Side-chain changes in a nanobody designed against a bacterial ferredoxin

The target was a bacterial ferredoxin with this sequence: MHNSDRRMEDCIKQCQECSDVCQDTLYNHCLEMGGEHAEAQHVKLMTDCIQACVTAAEFMSRNSPHHGALCAACAEICEACAESCDRIGGKEMDRCAEVCRSCAESCREMSKMKKAA

The binder was a nanobody, numbered sequentially along its chain, and it started as: QVQLQESGGGLVMTGGSLRLSCAVSGRTLDYYTMAWFRQAPGKEREFVSGMWRISGKTYSADSVKDRFTISRDKTKNTVYLQMNSLKPEDTAVYYCAALRPYSYSYADNPDYVDYWGQGTQVTVSS

Predicted starting complex, target first:
Amino acid sequence: MHNSDRRMEDCIKQCQECSDVCQDTLYNHCLEMGGEHAEAQHVKLMTDCIQACVTAAEFMSRNSPHHGALCAACAEICEACAESCDRIGGKEMDRCAEVCRSCAESCREMSKMKKAA
Amino acid sequence: QVQLQESGGGLVMTGGSLRLSCAVSGRTLDYYTMAWFRQAPGKEREFVSGMWRISGKTYSADSVKDRFTISRDKTKNTVYLQMNSLKPEDTAVYYCAALRPYSYSYADNPDYVDYWGQGTQVTVSS
């Protein structure tokens, strides 16, 4: 990584892990389970969270001056996704909610940083 | 500079109970997803039980999930493993572990542990 800020490097990795876990959980657990796991609102939130995390990681990796705004949006989406996971419950949803909230925590920190000149 | 110190191991009869402790120093324990692993003679180190950092919810290996309970006390910066209904096959060295950040897909994999304790021996006799 060419980015020297350890907190940003950690946030990039957090977003990458969050997108990977949500994608795996959605396609290999939620859609297999059906019912609440496959309800439209949950699927849409999981999908939004996946895309937001991928995008946030890319903005930070490029040192975009706009990464803060994107991370703020990503944090809100990850929190909503975690709440949806909590409503459903179970081992796989517990892991998904945990990673989403960890990502949201890190993204909020990045959204408060001064933009690089 | 994070250090993990286990205690509470020993010899116990089949059907008995033990509580292991893991004192964490160098950082508050809720900075990590904390877990217990064990290693029996001649076997690979295996996952026992873990606790998610943020939610505090637990996850355990199927072989122990109804008998072992992981918990934490944030005021003492200590993680515990309550082991009930012990069996001879539970005989192993038990290790406290602090998981590598961003290892959620691998939270039961010893290769993704950042810090290990020294281990404490648990021996379950007939």

All structures and binding effects here come from computation, with none measured in the lab.

The first variant changed the binder's tryptophan 52 and tyrosine 104 both to lysine, which made it far less sticky toward the target in the prediction. Trp52, in the CDR2 loop, had rested against the target's Arg95 and Glu98. Tyr104, in CDR3, had lain against target Glu17, Glu98 and Val99, hydrogen bonding to Ser102 and, through its backbone, to Glu17. The variant had no reliable docked position. Lysine might seem suited to nearby glutamates, but it lacks a ring's broad packing surface and would also face Arg95. The two changes could not be judged separately.

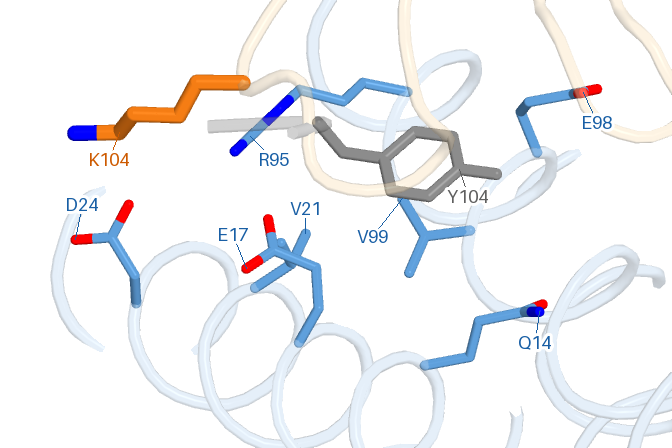
Tyrosine 104 to lysine near target Glu17, Glu98 and Val99, with the old side chain gray, the new one orange and target residues blue. The close-ups each come from a single predicted structure, whose polar contacts are dashed; the discussion ignores those that don't recur across predictions.

With arginine 53 to glycine and isoleucine 54 to valine introduced in CDR2, predicted affinity fell sharply. Arg53 had formed a salt bridge with target Glu105 and a hydrogen bond with Ser102, while Ile54 had sat against Glu98, Arg101 and Ser102. Both backbones had bonded to Glu98. No convincing complex emerged. Valine is only one carbon smaller than isoleucine, so I would suspect the loss of the whole arginine side chain, although that was not tested alone.

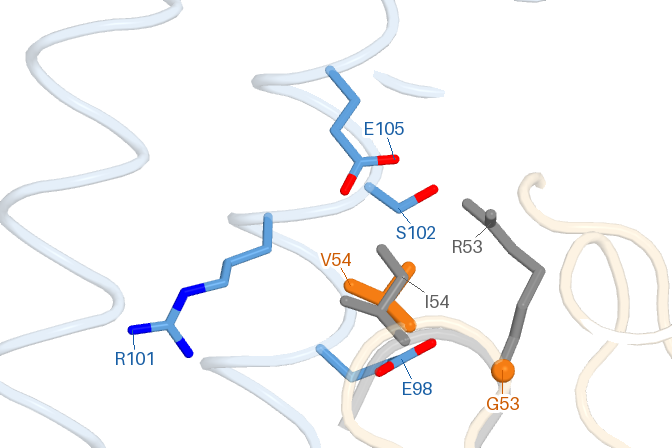
Arginine 53 to glycine and isoleucine 54 to valine beside target Glu98, Arg101, Ser102 and Gli105.

Under tryptophan 52 to histidine and serine 103 to lysine, modelled binding was impaired. His52 still met the target's Arg95 and Glu98, and position 103 in CDR3 only grazed Glu17 either way. Elsewhere, binder Tyr104 lost its hydrogen bond to Ser102, and binder Arg100 came near the like-charged target Arg6. The smaller ring may have packed less well, but the contacts did not single out a cause.

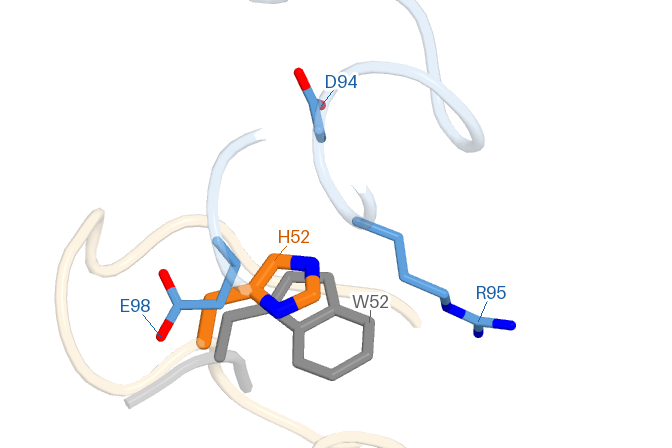
Tryptophan 52 to histidine next to target Asp94, Arg95 and Glu98.

According to the model, isoleucine 54 to serine with tyrosine 104 to phenylalanine probably lowered affinity a great deal, and the binder could not be placed with confidence. Serine removed most of the nonpolar surface that had met target Glu98, Arg101 and Ser102. Phenylalanine kept the ring at 104 but had no hydroxyl to offer Ser102. Either loss, or their combination, could have been responsible.

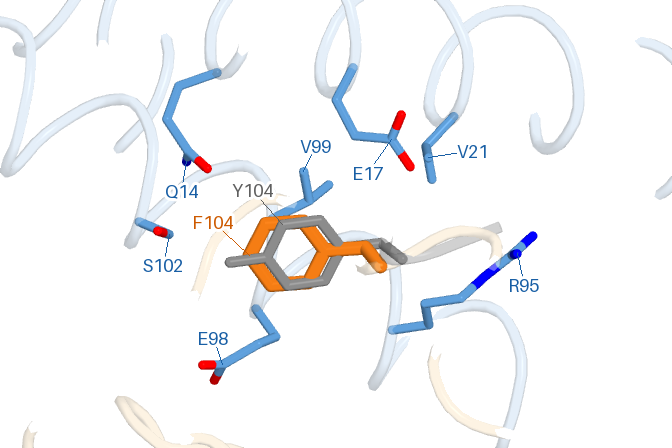
Tyrosine 104 to phenylalanine among target Glu17, Glu98, Val99 and Ser102.

Changing isoleucine 54 to lysine and serine 105 to asparagine left the binder less sticky in the prediction. Lys54 kept the isoleucine's contacts and added a salt bridge to target Glu105. In CDR3, however, Ser105 had held target Glu17 with both backbone and side-chain hydrogen bonds, whereas Asn105 made no lasting contact. A plausible reading is that the new salt bridge did not make up for releasing Glu17.

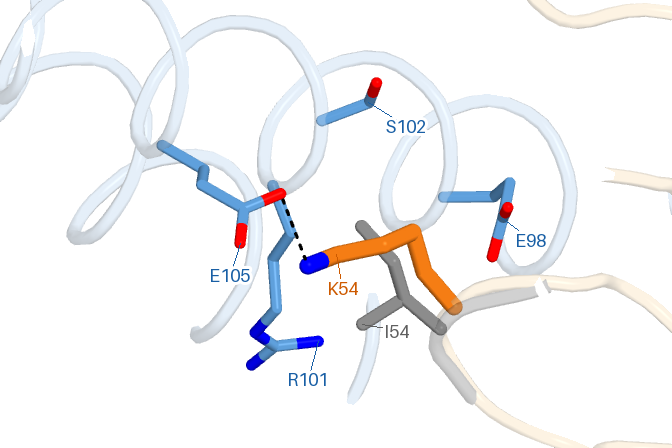
Isoleucine 54 to lysine near target Glu98, Arg101, Ser102 and Glu105.

With tyrosine 104 to methionine alone, computed affinity held about steady. Met104 lay against target Glu98 and Ser102, giving up the tyrosine's hydrogen bonds and its contacts with Glu17 and Val99. Binder Ser105 picked up packing against Glu17 and a backbone bond to Arg95, while binder Arg100 approached target Arg6. Apparently neither a ring nor a hydroxyl was essential at 104, perhaps because the neighboring residue compensated. The starting design remained the current lead.

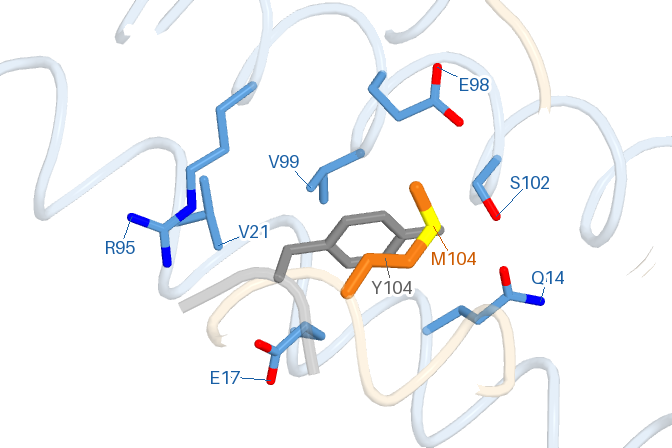
Tyrosine 104 to methionine near target Glu17, Arg95, Glu98, Val99 and Ser102.

Predicted binding was severely impaired by serine 55 to glycine, which left no dependable pose. This CDR2 serine had bonded to target Glu98 through both its backbone and its hydroxyl, joining residues 53 and 54 around the same acidic residue. Glycine removes the hydroxyl and makes a backbone more flexible, so it may have loosened that whole arrangement. Here a single small side chain accounted for the drop.

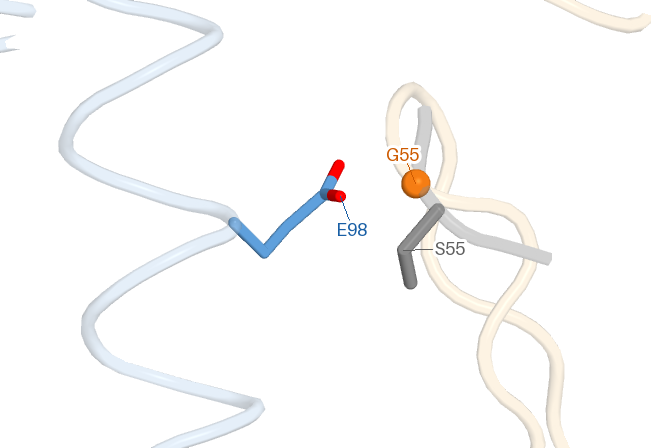
Serine 55 to glycine beside target Glu98.

Tryptophan 52 to tyrosine probably did not alter affinity much, going by the model. Tyr52 covered target Arg95 and Glu98 as before and also reached Asp94, while binder Tyr104 lost its bond to Ser102. Either large aromatic ring seemed able to lie across these long charged side chains. With no advantage, the change was not kept.

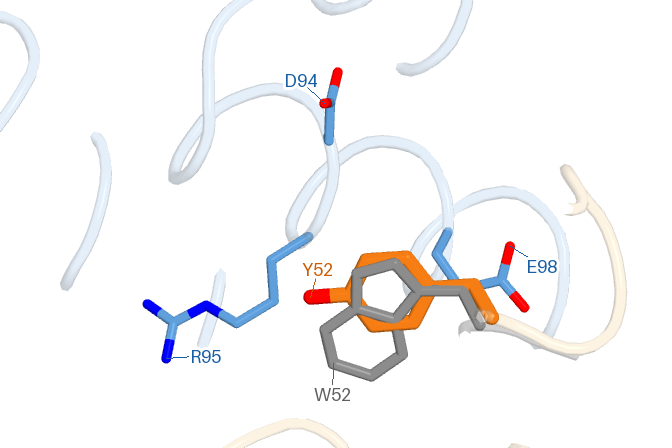
Tryptophan 52 to tyrosine against target Asp94, Arg95 and Glu98.

The variant with tyrosine 104 to tryptophan and serine 105 to leucine was predicted to be less sticky. Trp104 touched only target Val99 and Ser102, and Leu105 settled against Glu17 and Val21. All the hydrogen bonds from these two positions disappeared, including those to Glu17. Greasy contact was probably a poor substitute for polar partners at that carboxylate.

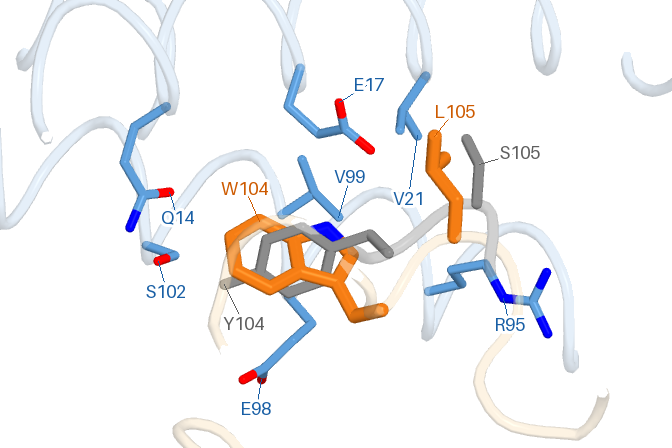
Tyrosine 104 to tryptophan and serine 105 to leucine near target Glu17, Val21, Val99 and Ser102.

When arginine 53 to leucine and lysine 57 to aspartate were introduced, expected affinity fell steeply, and no credible pose remained. Lys57, also in CDR2, had packed against target Asp94 and formed a salt bridge with it. Aspartate would repel that partner, and leucine could not replace Arg53's bridge to Glu105. The pair removed both of the loop's salt bridges, which likely explained the result.

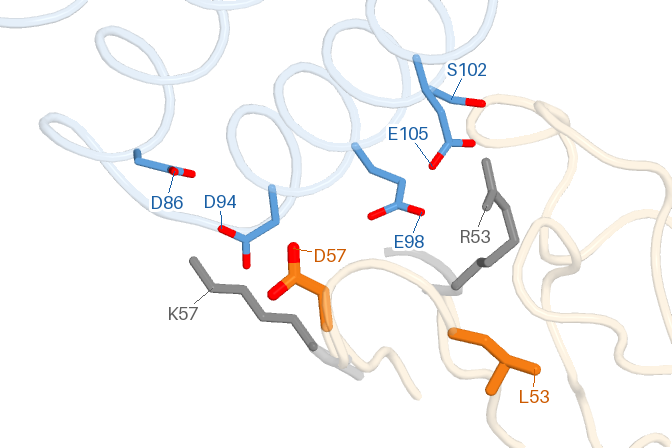
Arginine 53 to leucine and lysine 57 to aspartate, laid onto the earlier design's pose near target Asp86, Asp94 and Glu105.

Modelled binding was badly impaired under tryptophan 52 to arginine with serine 55 to histidine, again without a trustworthy complex. Arginine would put a positive charge where the ring had met target Arg95, and histidine would put bulk where a small hydroxyl had bonded to Glu98. Since position 55 had already proved sensitive alone, this could not be pinned on position 52.

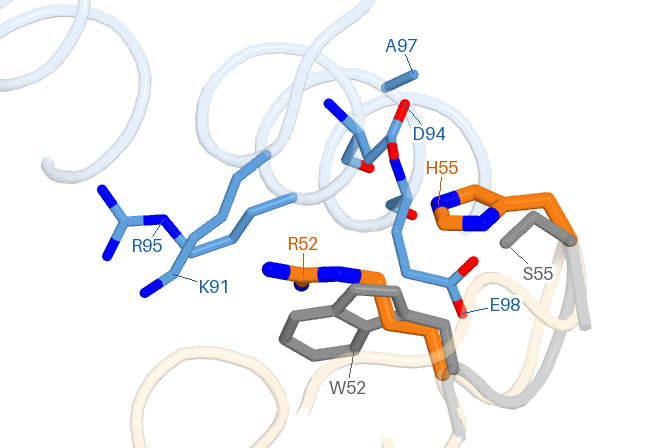
Tryptophan 52 to arginine and serine 55 to histidine, laid onto the earlier design's pose near target Asp94, Arg95 and Glu98.

In the model, serine 105 to arginine probably boosted affinity. Arg105 gave up the serine's side-chain bond to target Glu17 but kept the backbone one. It added a backbone bond to Arg95, lay along Val21 and formed a salt bridge with Asp24. Binder Pro101 also came against target Gln14, while Tyr104 lost its packing on Glu17 and its bond to Ser102. Arginine's length seemed to suit this spot, letting it cross a nonpolar residue and reach an acid beyond. This variant became the current lead.

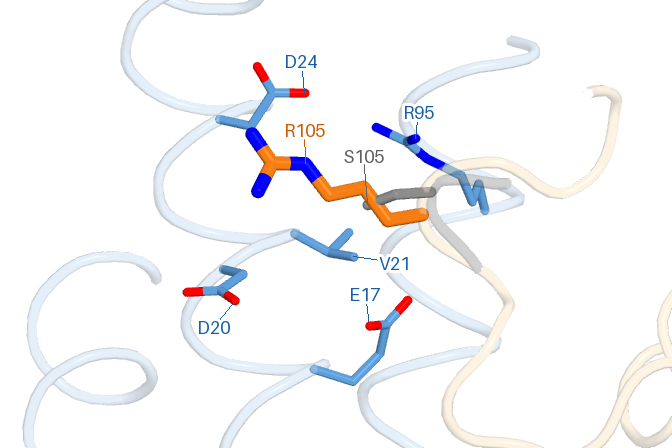
Serine 105 to arginine near target Glu17, Val21, Asp24 and Arg95.

Made on that lead, isoleucine 54 to tyrosine rendered the binder much less sticky in the prediction. Tyr54 kept the backbone bond to target Glu98 but packed only against Arg101, no longer against Glu98 or Ser102. The binder also lost the Arg53 bond to Ser102, the Pro101 contact with Gln14 and the Arg105 bond to Arg95. Gains from Ser55 bonding to Glu98 and Tyr104 touching Glu17 did not compensate. The ring may have been too bulky, shifting both loops.

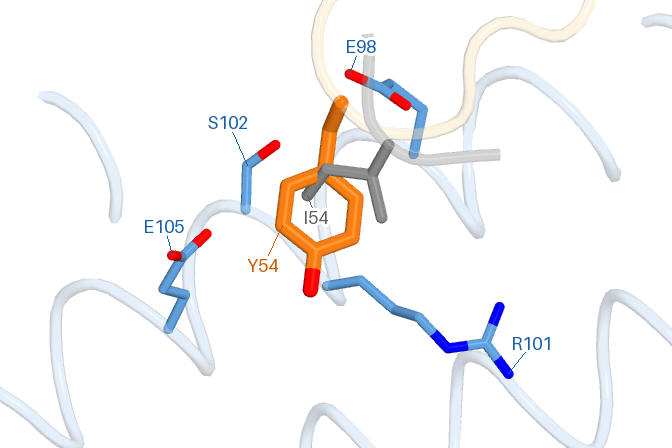
Isoleucine 54 to tyrosine beside target Glu98, Arg101 and Ser102.

With proline 101 to threonine introduced in CDR3, computed affinity fell. Thr101 replaced the proline's packing against target Gln14 with a hydrogen bond. Binder Ser55 and Tyr104 gained bonds to Glu98 and Ser102, respectively, while Arg105 lost its backbone bond to Arg95. Those contacts did not clearly explain a decline, though proline's rigidity may have helped hold the loop in shape.

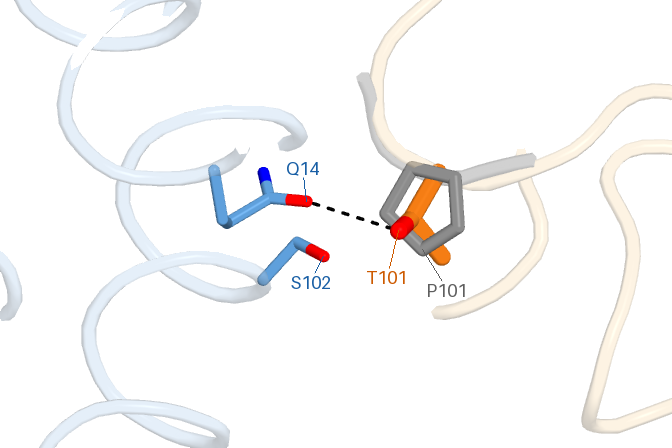
Proline 101 to threonine near target Gln14 and Ser102.

Predicted binding improved under isoleucine 54 to valine together with tyrosine 104 to leucine. Val54 preserved all the isoleucine's contacts with target Glu98, Arg101 and Ser102. Leu104 kept the backbone bond to Glu17 and the packing against Val99, but let go of Glu98. No new contact explained the gain. Compact aliphatic side chains may simply have fitted more comfortably, though neither could be credited alone. Both joined Arg105 in the current lead.

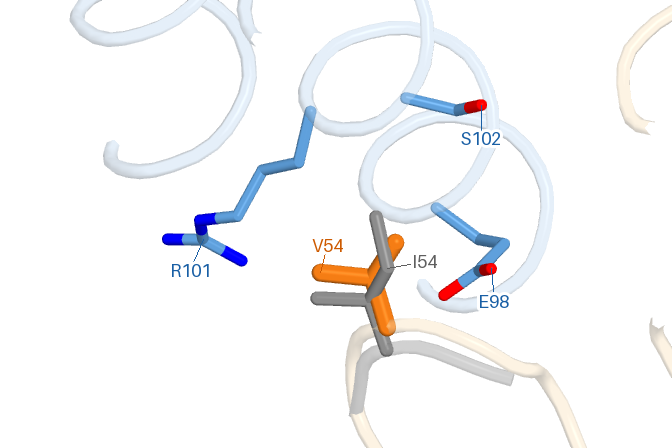
Isoleucine 54 to valine against target Glu98, Arg101 and Ser102.

Leucine 104 to arginine probably lowered affinity drastically, according to the model, which found no secure placement for the binder. Leucine had offered a nonpolar face to target Val99 while its backbone bonded to Glu17. Despite the nearby glutamates, a long charged side chain seemed unsuitable here, consistent with the earlier variant containing Lys104. The leucine stayed.

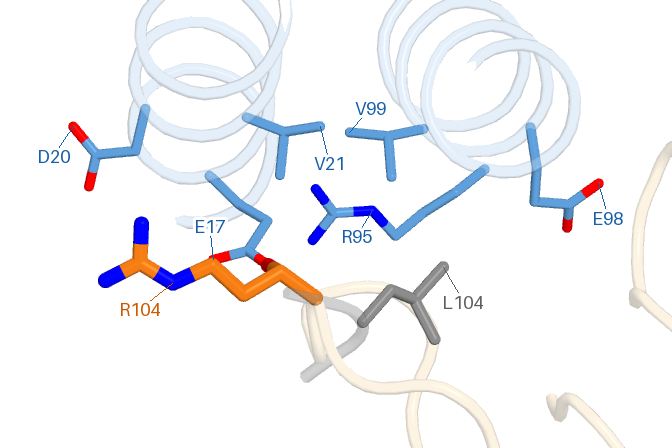
Leucine 104 to arginine among target Glu17, Arg95, Glu98 and Val99.

The best design overall carried serine 105 to arginine, isoleucine 54 to valine and tyrosine 104 to leucine. It had a confidently modelled interface and was predicted to bind far better than the start.

Its sequence was: QVQLQESGGGLVMTGGSLRLSCAVSGRTLDYYTMAWFRQAPGKEREFVSGMWRVSGKTYSADSVKDRFTISRDKTKNTVYLQMNSLKPEDTAVYYCAALRPYSLRYADNPDYVDYWGQGTQVTVSS

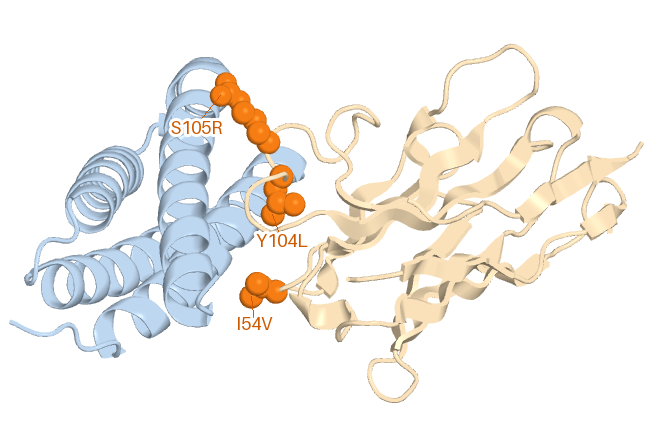
The final complex, with the target pale blue, the binder pale orange and the side chains that differ from the start as orange spheres.

The predictions favored a binder that engaged this helical surface with two loops. In CDR2, that meant backbone bonds from positions 53 to 55 around target Glu98, with serine at 55, a compact branched residue at 54 and a large aromatic at 52 over Arg95. Positive residues flanked these, Arg53 reaching target Glu105 and Lys57 reaching Asp86 and Asp94, although those two were only changed in paired variants.

In CDR3, the predictions favored backbone bonds to target Glu17, an uncharged residue such as leucine at 104 against Val99, and arginine at 105 reaching across Val21 to Asp24. Proline was preferred at 101 against Gln14, while the untested Tyr102 covered target Asp10, Lys13 and Gln14. The clearest things to avoid were glycine at 55, a bulky ring at 54 and positive charge at 104, along with combinations that removed the salt bridges or released Glu17. Acidic as this surface was, added positive charge was favored only at 105, where it reached an acid while keeping the backbone anchored.